# Editing a nanobody against SecB

The target is preprotein translocase subunit SecB from Cytophagales.

Target sequence: MADKRIPFFIKAINTLEFATLPNIYKKEENVRITTNFQIGIDEKNNGIAVLLELNYTCNKNPFIIFKIQNEFGVDNDSFESFKNTKENKIIVPKGFLNHLAAMTVGTVRGVLHEKLKKTEFSEFLLPAIDVSEIPNEDMEYPLEQVAKKKKA

Starting nanobody, numbered sequentially rather than by an antibody scheme: QVQLVESGGGLVQAGGSLRLSCAASGRTDRIYSMGWFRQAPGKERESVAAIRWSSGSTHYADSVKGRFTISRDNSKNTVYLQMNSLKPEDTAVYYCAAATFDFRMGIGGFLYWGQGTQVTVSS

Backbone model:
Amino acid sequence: MADKRIPFFIKAINTLEFATLPNIYKKEENVRITTNFQIGIDEKNNGIAVLLELNYTCNKNPFIIFKIQNEFGVDNDSFESFKNTKENKIIVPKGFLNHLAAMTVGTVRGVLHEKLKKTEFSEFLLPAIDVSEIPNEDMEYPLEQVAKKKKA
Amino acid sequence: QVQLVESGGGLVQAGGSLRLSCAASGRTDRIYSMGWFRQAPGKERESVAAIRWSSGSTHYADSVKGRFTISRDNSKNTVYLQMNSLKPEDTAVYYCAAATFDFRMGIGGFLYWGQGTQVTVSS
């Protein structure tokens, strides 16, 4: 999106799950890589989380399981601009979220490499991932606690 | 860091009721949603019910709709799962989980987990 400059920083990297199951992997067989992205918001701290669930599967059974999340902090003025108090919503631009997803892919690639390098799966790398559909539209979240503050 | 402790599991006859509790401690001010998950022997862990902190909105797996109710007590940072009309198929270890981001009831963002409590439903 032209003219949209949203300052942000990486606040945390959280590994939720990592496992390898060597008995499932067969060198002769095709490996399928599946990814599932989820995007969450922390209104209190101007935060956005991008969660990636990654599986390498052989014959429909996973042998590398990896769930990891980047937490991002967003510039306060920019985060306030996402708020639509009239409709009680937070609307986060698709283009910004695609950018965060791309950065998360980069983080995941590096962490996965490090976790696998002392295993028999050291040569497995995360391939390039097209994030243009992650998400495919602006994301909406409810705006919390506005009614309580006005009633006080 | 959020710590979660489940209680209330046990043995119950089919058709009976059981109430699970999950007490949250630590940085509970950061909790956006909590949920219950279960895992039966030889099966993958599955979502049972979830509740959003701010709105109280709930979500239930189809297999438990109408029988289970998730609720919370904000003053005690505790989430409950009321399980009625229990079936042998409900036998599993039940886990409490918490998310610190609003994933719009998405189940993949649960970062904190309890130790689990066993629920056994006999025929």

Every structure and outcome here is computed, and none has been confirmed by experiment.

## F101L

Could F101L weaken the interaction with the target? Yes, the prediction is that it does. The binder's Phe101, in CDR3, lies against the target's strands at Gly40 to Asp42, Gly47 to Ala49 and Glu71. Leucine is also hydrophobic, but may be too small to cover this patch as a flat ring does. The candidate has no reliable pose.

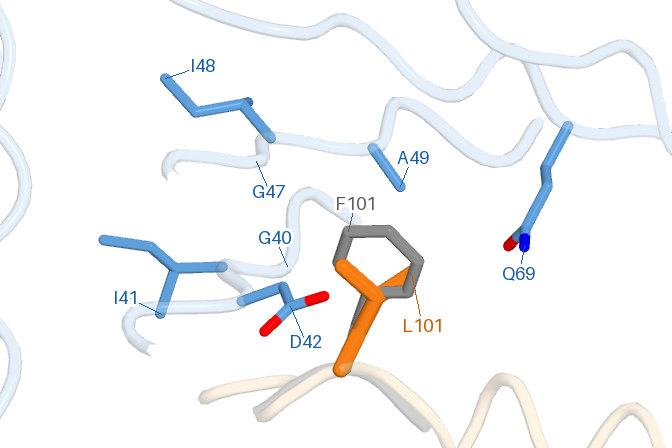
F101L near target Gly40, Ile41 and Ala49, with the old side chain gray, the new one orange and target residues blue. Here and below, any dashes link polar atoms that lie close in one sampled model; only those that persist from model to model count as bonds in the text.

## F101G and G106Y

Does the candidate with F101G and G106Y improve binding? No, it is predicted to be a large regression. The binder loses its ring at 101 and gains one at CDR3 position 106, where glycine only grazes the target's Gln38. No dependable pose emerges, and this pair alone cannot separate the two effects.

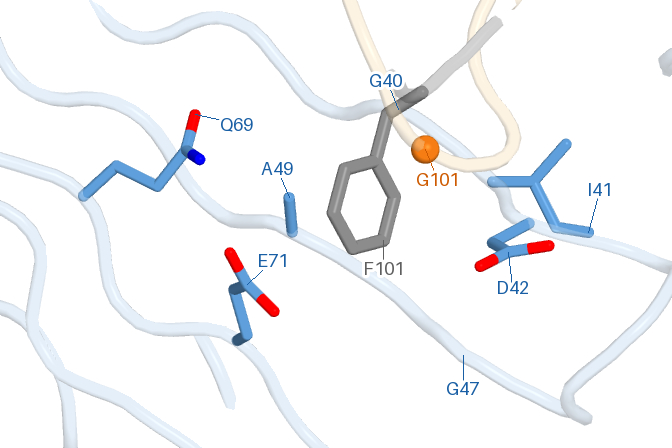
F101G, laid onto the earlier design's pose, near target Gly40, Asp42 and Ala49.

## F103M

How is binding affected by F103M? Very negatively, in the prediction. The binder's Phe103, also in CDR3, rests on the target's Gln38, Ile39, Gly40 and Leu51. Glycine leaves a strand's backbone exposed, which may suit a rigid ring better than flexible methionine. The candidate cannot be placed with confidence.

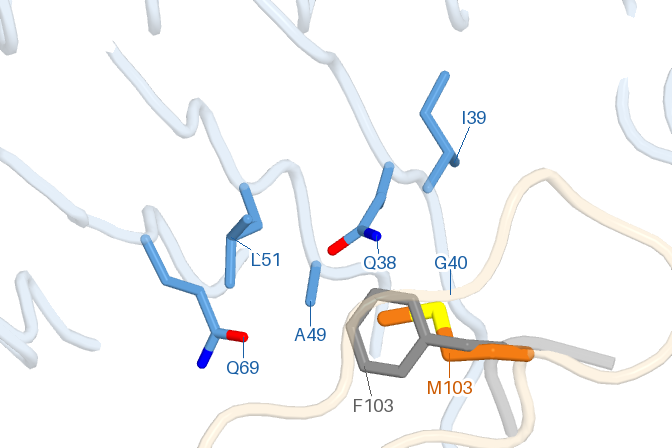
F103M near target Gln38, Gly40 and Leu51.

## R52Y and L111Y

Could R52Y with L111Y weaken the interaction? Yes, that is the expected result. The binder's Arg52, in CDR2, just brushes target Pro142, while its Leu111, in CDR3, sits against target Leu16. Tyrosine may be too bulky or polar for that leucine pairing, but the pose is uncertain and either edit could be responsible.

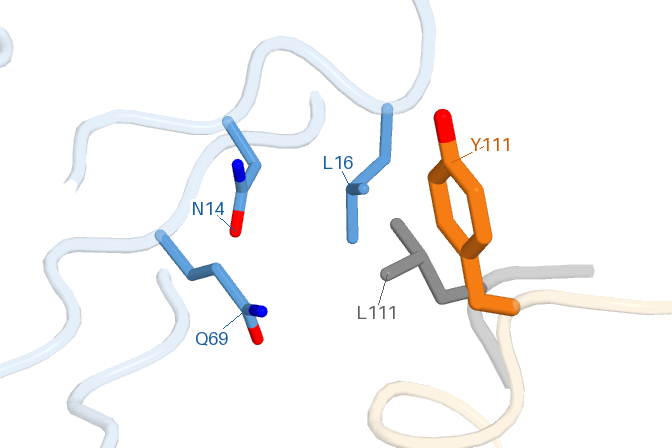
L111Y near target Asn14, Leu16 and Gln69.

## F101G

Is F101G on its own an improvement? No, predicted binding falls sharply, and no trustworthy pose remains. Removing the side chain that covers target Gly40 and Ala49 is enough for a large loss, so the earlier pairing with G106Y tells us little about tyrosine at 106.

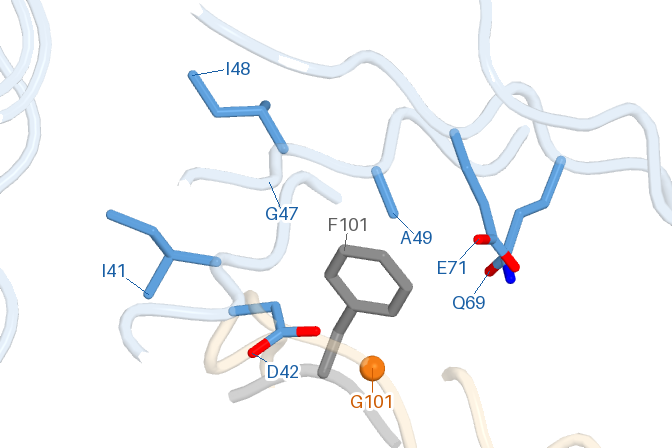
F101G, laid onto the earlier design's pose, near target Ile41, Gly47 and Ala49.

## F101G and L111P

What do F101G and L111P together do to binding? They are predicted to damage it badly, leaving the pose unresolved. Proline replaces the binder leucine that meets target Leu16, and it restricts the backbone. Since F101G is so costly alone, we cannot tell what the proline adds.

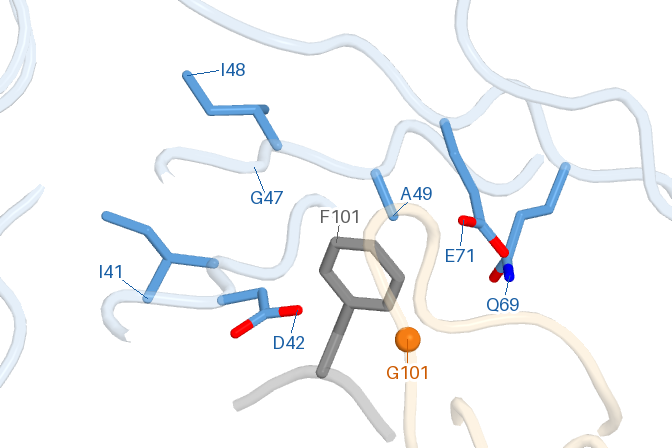
F101G, overlaid on the earlier design's pose, near target Asp42, Ala49 and Glu71.

## S54M and G109D

Could S54M with G109D weaken the interaction? Yes, and by a wide computed margin. The binder's Ser54, in CDR2, hydrogen-bonds to target Glu144, which methionine's side chain cannot do. Its Gly109, in CDR3, lightly touches target Gln38 and Leu51, so aspartate might force a charge against a hydrophobic surface. Without a credible pose, both explanations stay tentative.

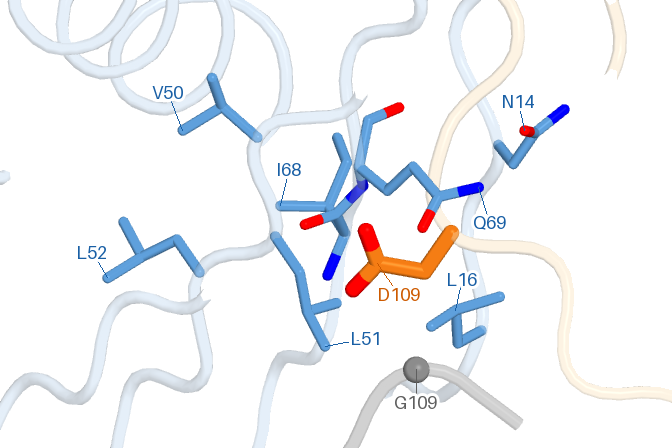
G109D, laid onto the earlier design's pose, near target Leu16, Leu51 and Gln69.

## G106A

Does G106A represent an improvement in binding? Yes, a predicted improvement, and this candidate becomes the running best. Alanine only grazes target Gln38, as glycine does. The new contacts lie elsewhere: the backbone of binder Ser55 hydrogen-bonds to target Glu144, and that of binder Gly108 to target Lys67. Alanine allows fewer backbone shapes than glycine, so it may steady CDR3.

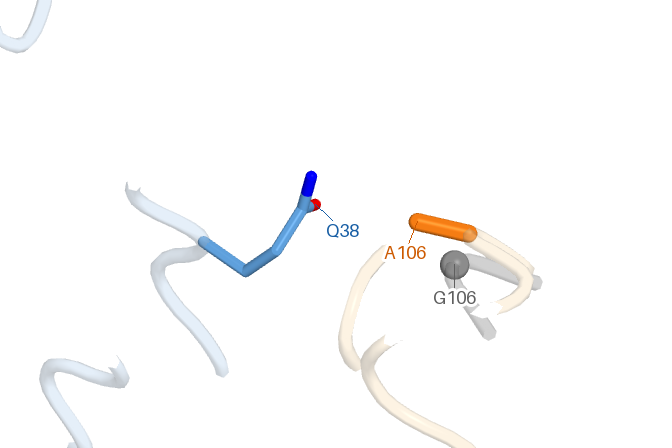
G106A beside target Gln38.

## R30I

How is binding affected by R30I? It isn't, really, as far as the prediction goes. The binder's Arg30, in CDR1, makes only glancing contact with target Glu71, and isoleucine makes no lasting contact at all. The positive charge seems to contribute little. The running best keeps Arg30.

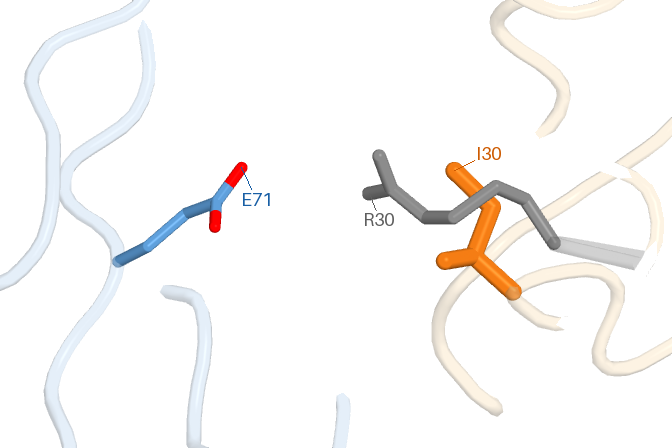
R30I near target Glu71.

## F101R

Could F101R weaken the interaction? Yes, it likely weakens it greatly. The target's Asp42 and Glu71 might seem to invite arginine, but the binder's Phe101 also covers nonpolar Gly40, Ile41, Ile48 and Ala49. The candidate finds no convincing pose. Taken with leucine and glycine, this suggests that the site needs a broad, nonpolar ring.

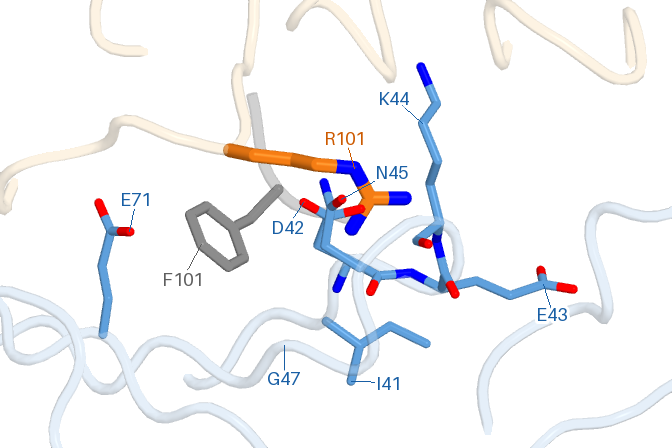
F101R, laid onto the earlier design's pose, near target Asp42, Gly47 and Glu71.

## F103P

Is the F103P candidate an improvement? No, it is a steep predicted regression, with no reliable pose. In the running best, binder Phe103 spans target Gln38 to Gly40, Ala49 and Leu51. Proline cannot reach as far and may distort the loop. Like methionine, it lacks the aromatic face this patch appears to favor.

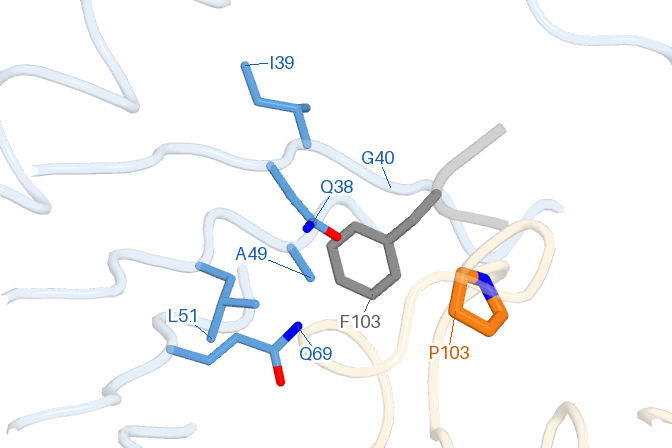
F103P near target Gln38, Ala49 and Leu51.

## S54G and G108S

How does binding respond to S54G and G108S? Positively, in the prediction, and both edits enter the running best. Binder position 54 only skims target Glu144 before and after, and position 108 keeps its backbone hydrogen bond to target Lys67. These contacts do not explain the gain. Serine adds a hydroxyl near the target's polar Asn36 and Glu53, but neither edit is tested alone.

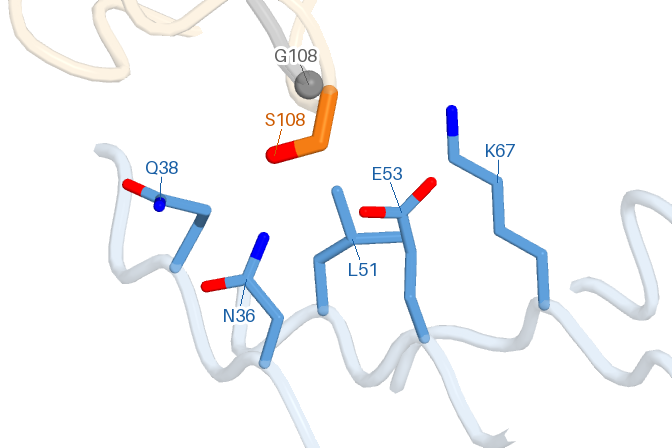
G108S near target Asn36, Glu53 and Lys67.

## R104P and S108G

Could R104P with S108G weaken the interaction? Yes, a severe weakening is expected. The binder's Arg104, in CDR3, lies along target Met139 and Tyr141, whereas proline keeps only Tyr141. Position 108 loses its bond to target Lys67 and merely brushes Leu51. Binder Tyr32 also comes away from target Glu144, and Phe103 from Ala49.

An earlier running best makes the Lys67 bond with glycine at 108, so a loop distorted by proline is a plausible cause, though the edits are not separated.

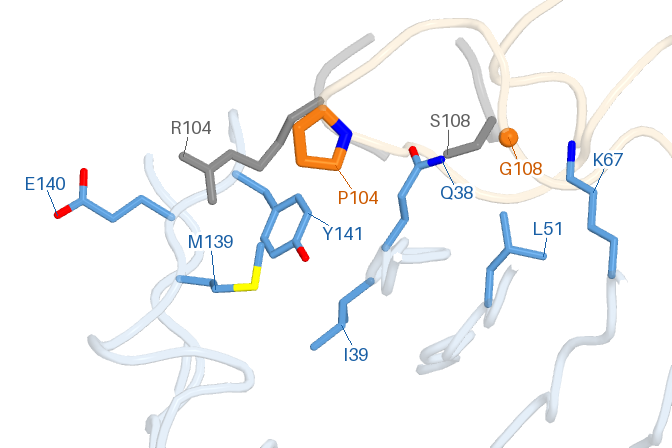
R104P and S108G near target Lys67, Met139 and Tyr141.

## R52S and S55G

Do R52S and S55G make for better binding? Yes, according to the prediction, and both are carried forward. In the binder's CDR2, Arg52 rests on target Pro142, while its replacement serine hydrogen-bonds to Glu144. Position 55 keeps its backbone bond to Glu144, which needs no side chain.

Binder Ser57 now meets Pro142, and Tyr32 gains a hydrogen bond to the backbone of target Glu43. The smaller residues may together let the loops settle more snugly.

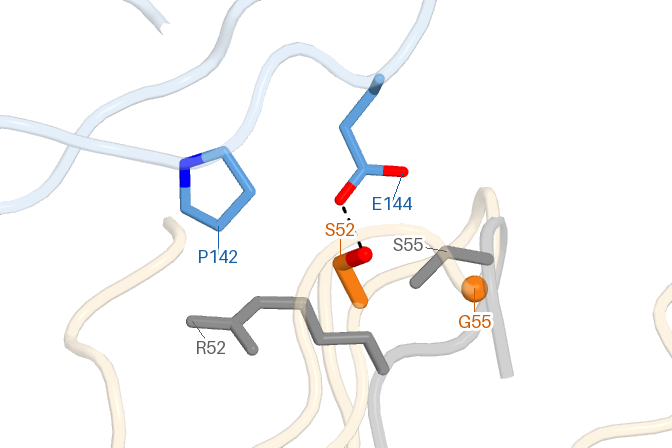
R52S and S55G near target Pro142 and Glu144.

## S33Q and M105L

How is binding affected by S33Q and M105L? Favorably, by the computation, so both join the running best. Neither binder position, 33 in CDR1 or 105 in CDR3, holds a steady contact with the target before or after. The contacts leave the gain unexplained, although an effect on loop shape is possible.

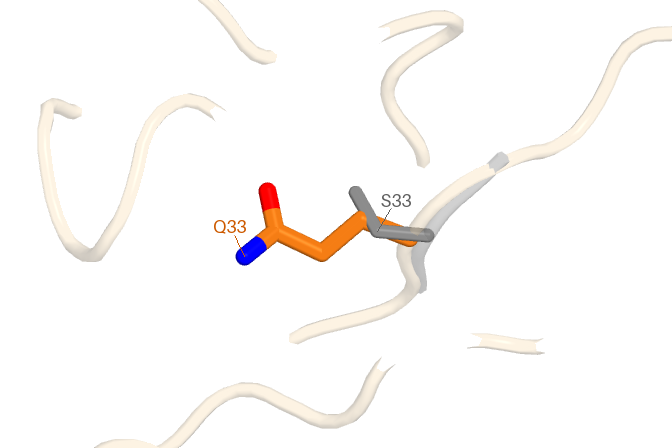
S33Q, with no target residue close enough to be drawn.

## S52R and G55L

Could S52R with G55L weaken the interaction? Unlikely; predicted binding stays similar, and the running best is unchanged. Binder Arg52 replaces serine's hydrogen bond with salt bridges to target Glu43 and Glu144 and a bond to the backbone of Pro142. Leu55 keeps the backbone bond to Glu144 and leans on Glu144 and Val146, while Ser57 adds its own backbone bond to Glu144.

Binder Asp102 moves away from the like charge of Glu144, but loses its packing on target Tyr141. The richer contacts bring no net gain, perhaps because exposed salt bridges must compete with water.

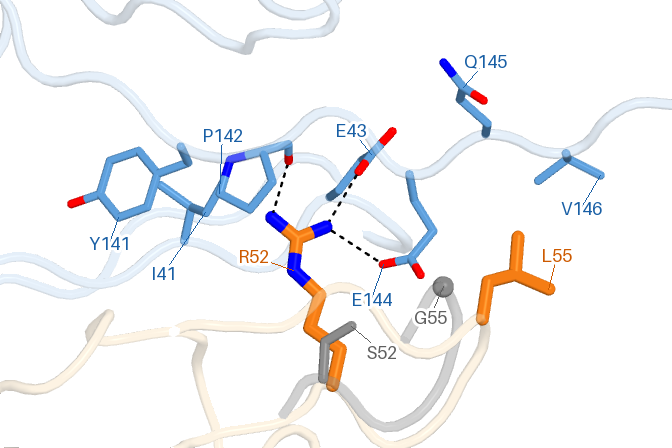
S52R and G55L near target Glu43, Pro142, Glu144 and Val146.

## Y32W and D102S

Does the candidate with Y32W and D102S improve binding? No, it is predicted to be much worse. The binder's Tyr32, in CDR1, sits on target Asp42 and hydrogen-bonds to the backbone of Glu43. Tryptophan loses both interactions and lies against Glu43, Lys44, Glu144 and Val146.

In CDR3, Ser102 keeps aspartate's backbone bond to target Ile41 and removes the charge near Glu144, but gives up the contact with Tyr141. Binder Gly56 gains a backbone bond to Glu144. The lost interactions may outweigh these gains, though we cannot assign the drop to one edit.

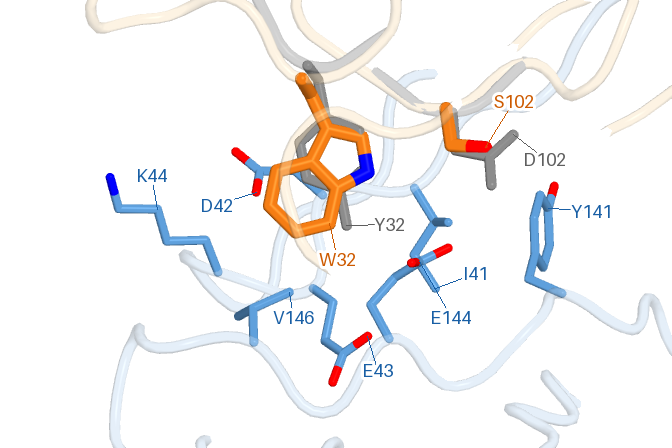
Y32W and D102S near target Ile41, Asp42, Glu43 and Tyr141.

## What this target wants from a binder

The best design overall carries S33Q, R52S, S54G, S55G, M105L, G106A and G108S. It is predicted to bind far better than the start, with a confidently modelled interface.

Final sequence: QVQLVESGGGLVQAGGSLRLSCAASGRTDRIYQMGWFRQAPGKERESVAAISWGGGSTHYADSVKGRFTISRDNSKNTVYLQMNSLKPEDTAVYYCAAATFDFRLAISGFLYWGQGTQVTVSS

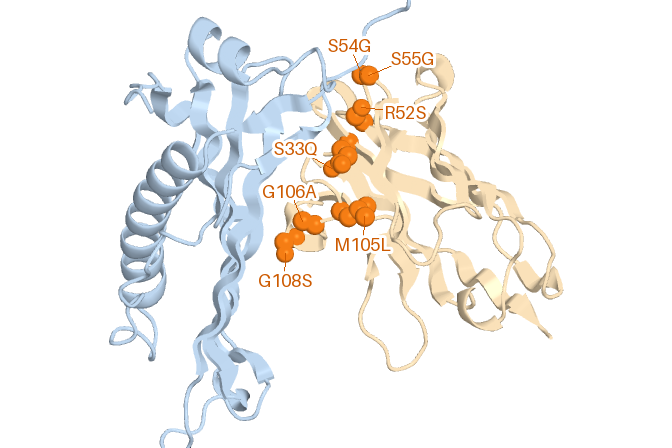
The final complex, with the target pale blue, the binder pale orange and side chains that differ from the start as orange spheres.

Above all, the predictions favor phenylalanine at binder positions 101 and 103, covering the target's strands around Gly40, Ala49 and Leu51. Between the rings, Asp102 pairs backbone to backbone with target Ile41. Binder Arg104 lies on target Tyr141 and bonds to the backbone of Glu140, while hydrophobic Leu111 meets target Leu16.

Around this core, they favor small side chains. Binder Ala106 rests on target Gln38, and Ser108 hydrogen-bonds to Asn36, Glu53 and, through its backbone, Lys67. In CDR2, Ser52 and the backbone of Gly55 hold target Glu144, although arginine and leucine together do about as well. Binder Ser57 and His59 meet target Pro142, and Tyr32 supplies a ring for target Asp42 and a hydrogen bond for the backbone of Glu43.

The predictions argue most clearly against replacing either phenylalanine with a smaller, more flexible or charged residue. From paired edits, they also suggest caution with proline in CDR3, aspartate at 109, and changing Tyr32 and Asp102 together. Extra contacts alone do not guarantee better predicted binding.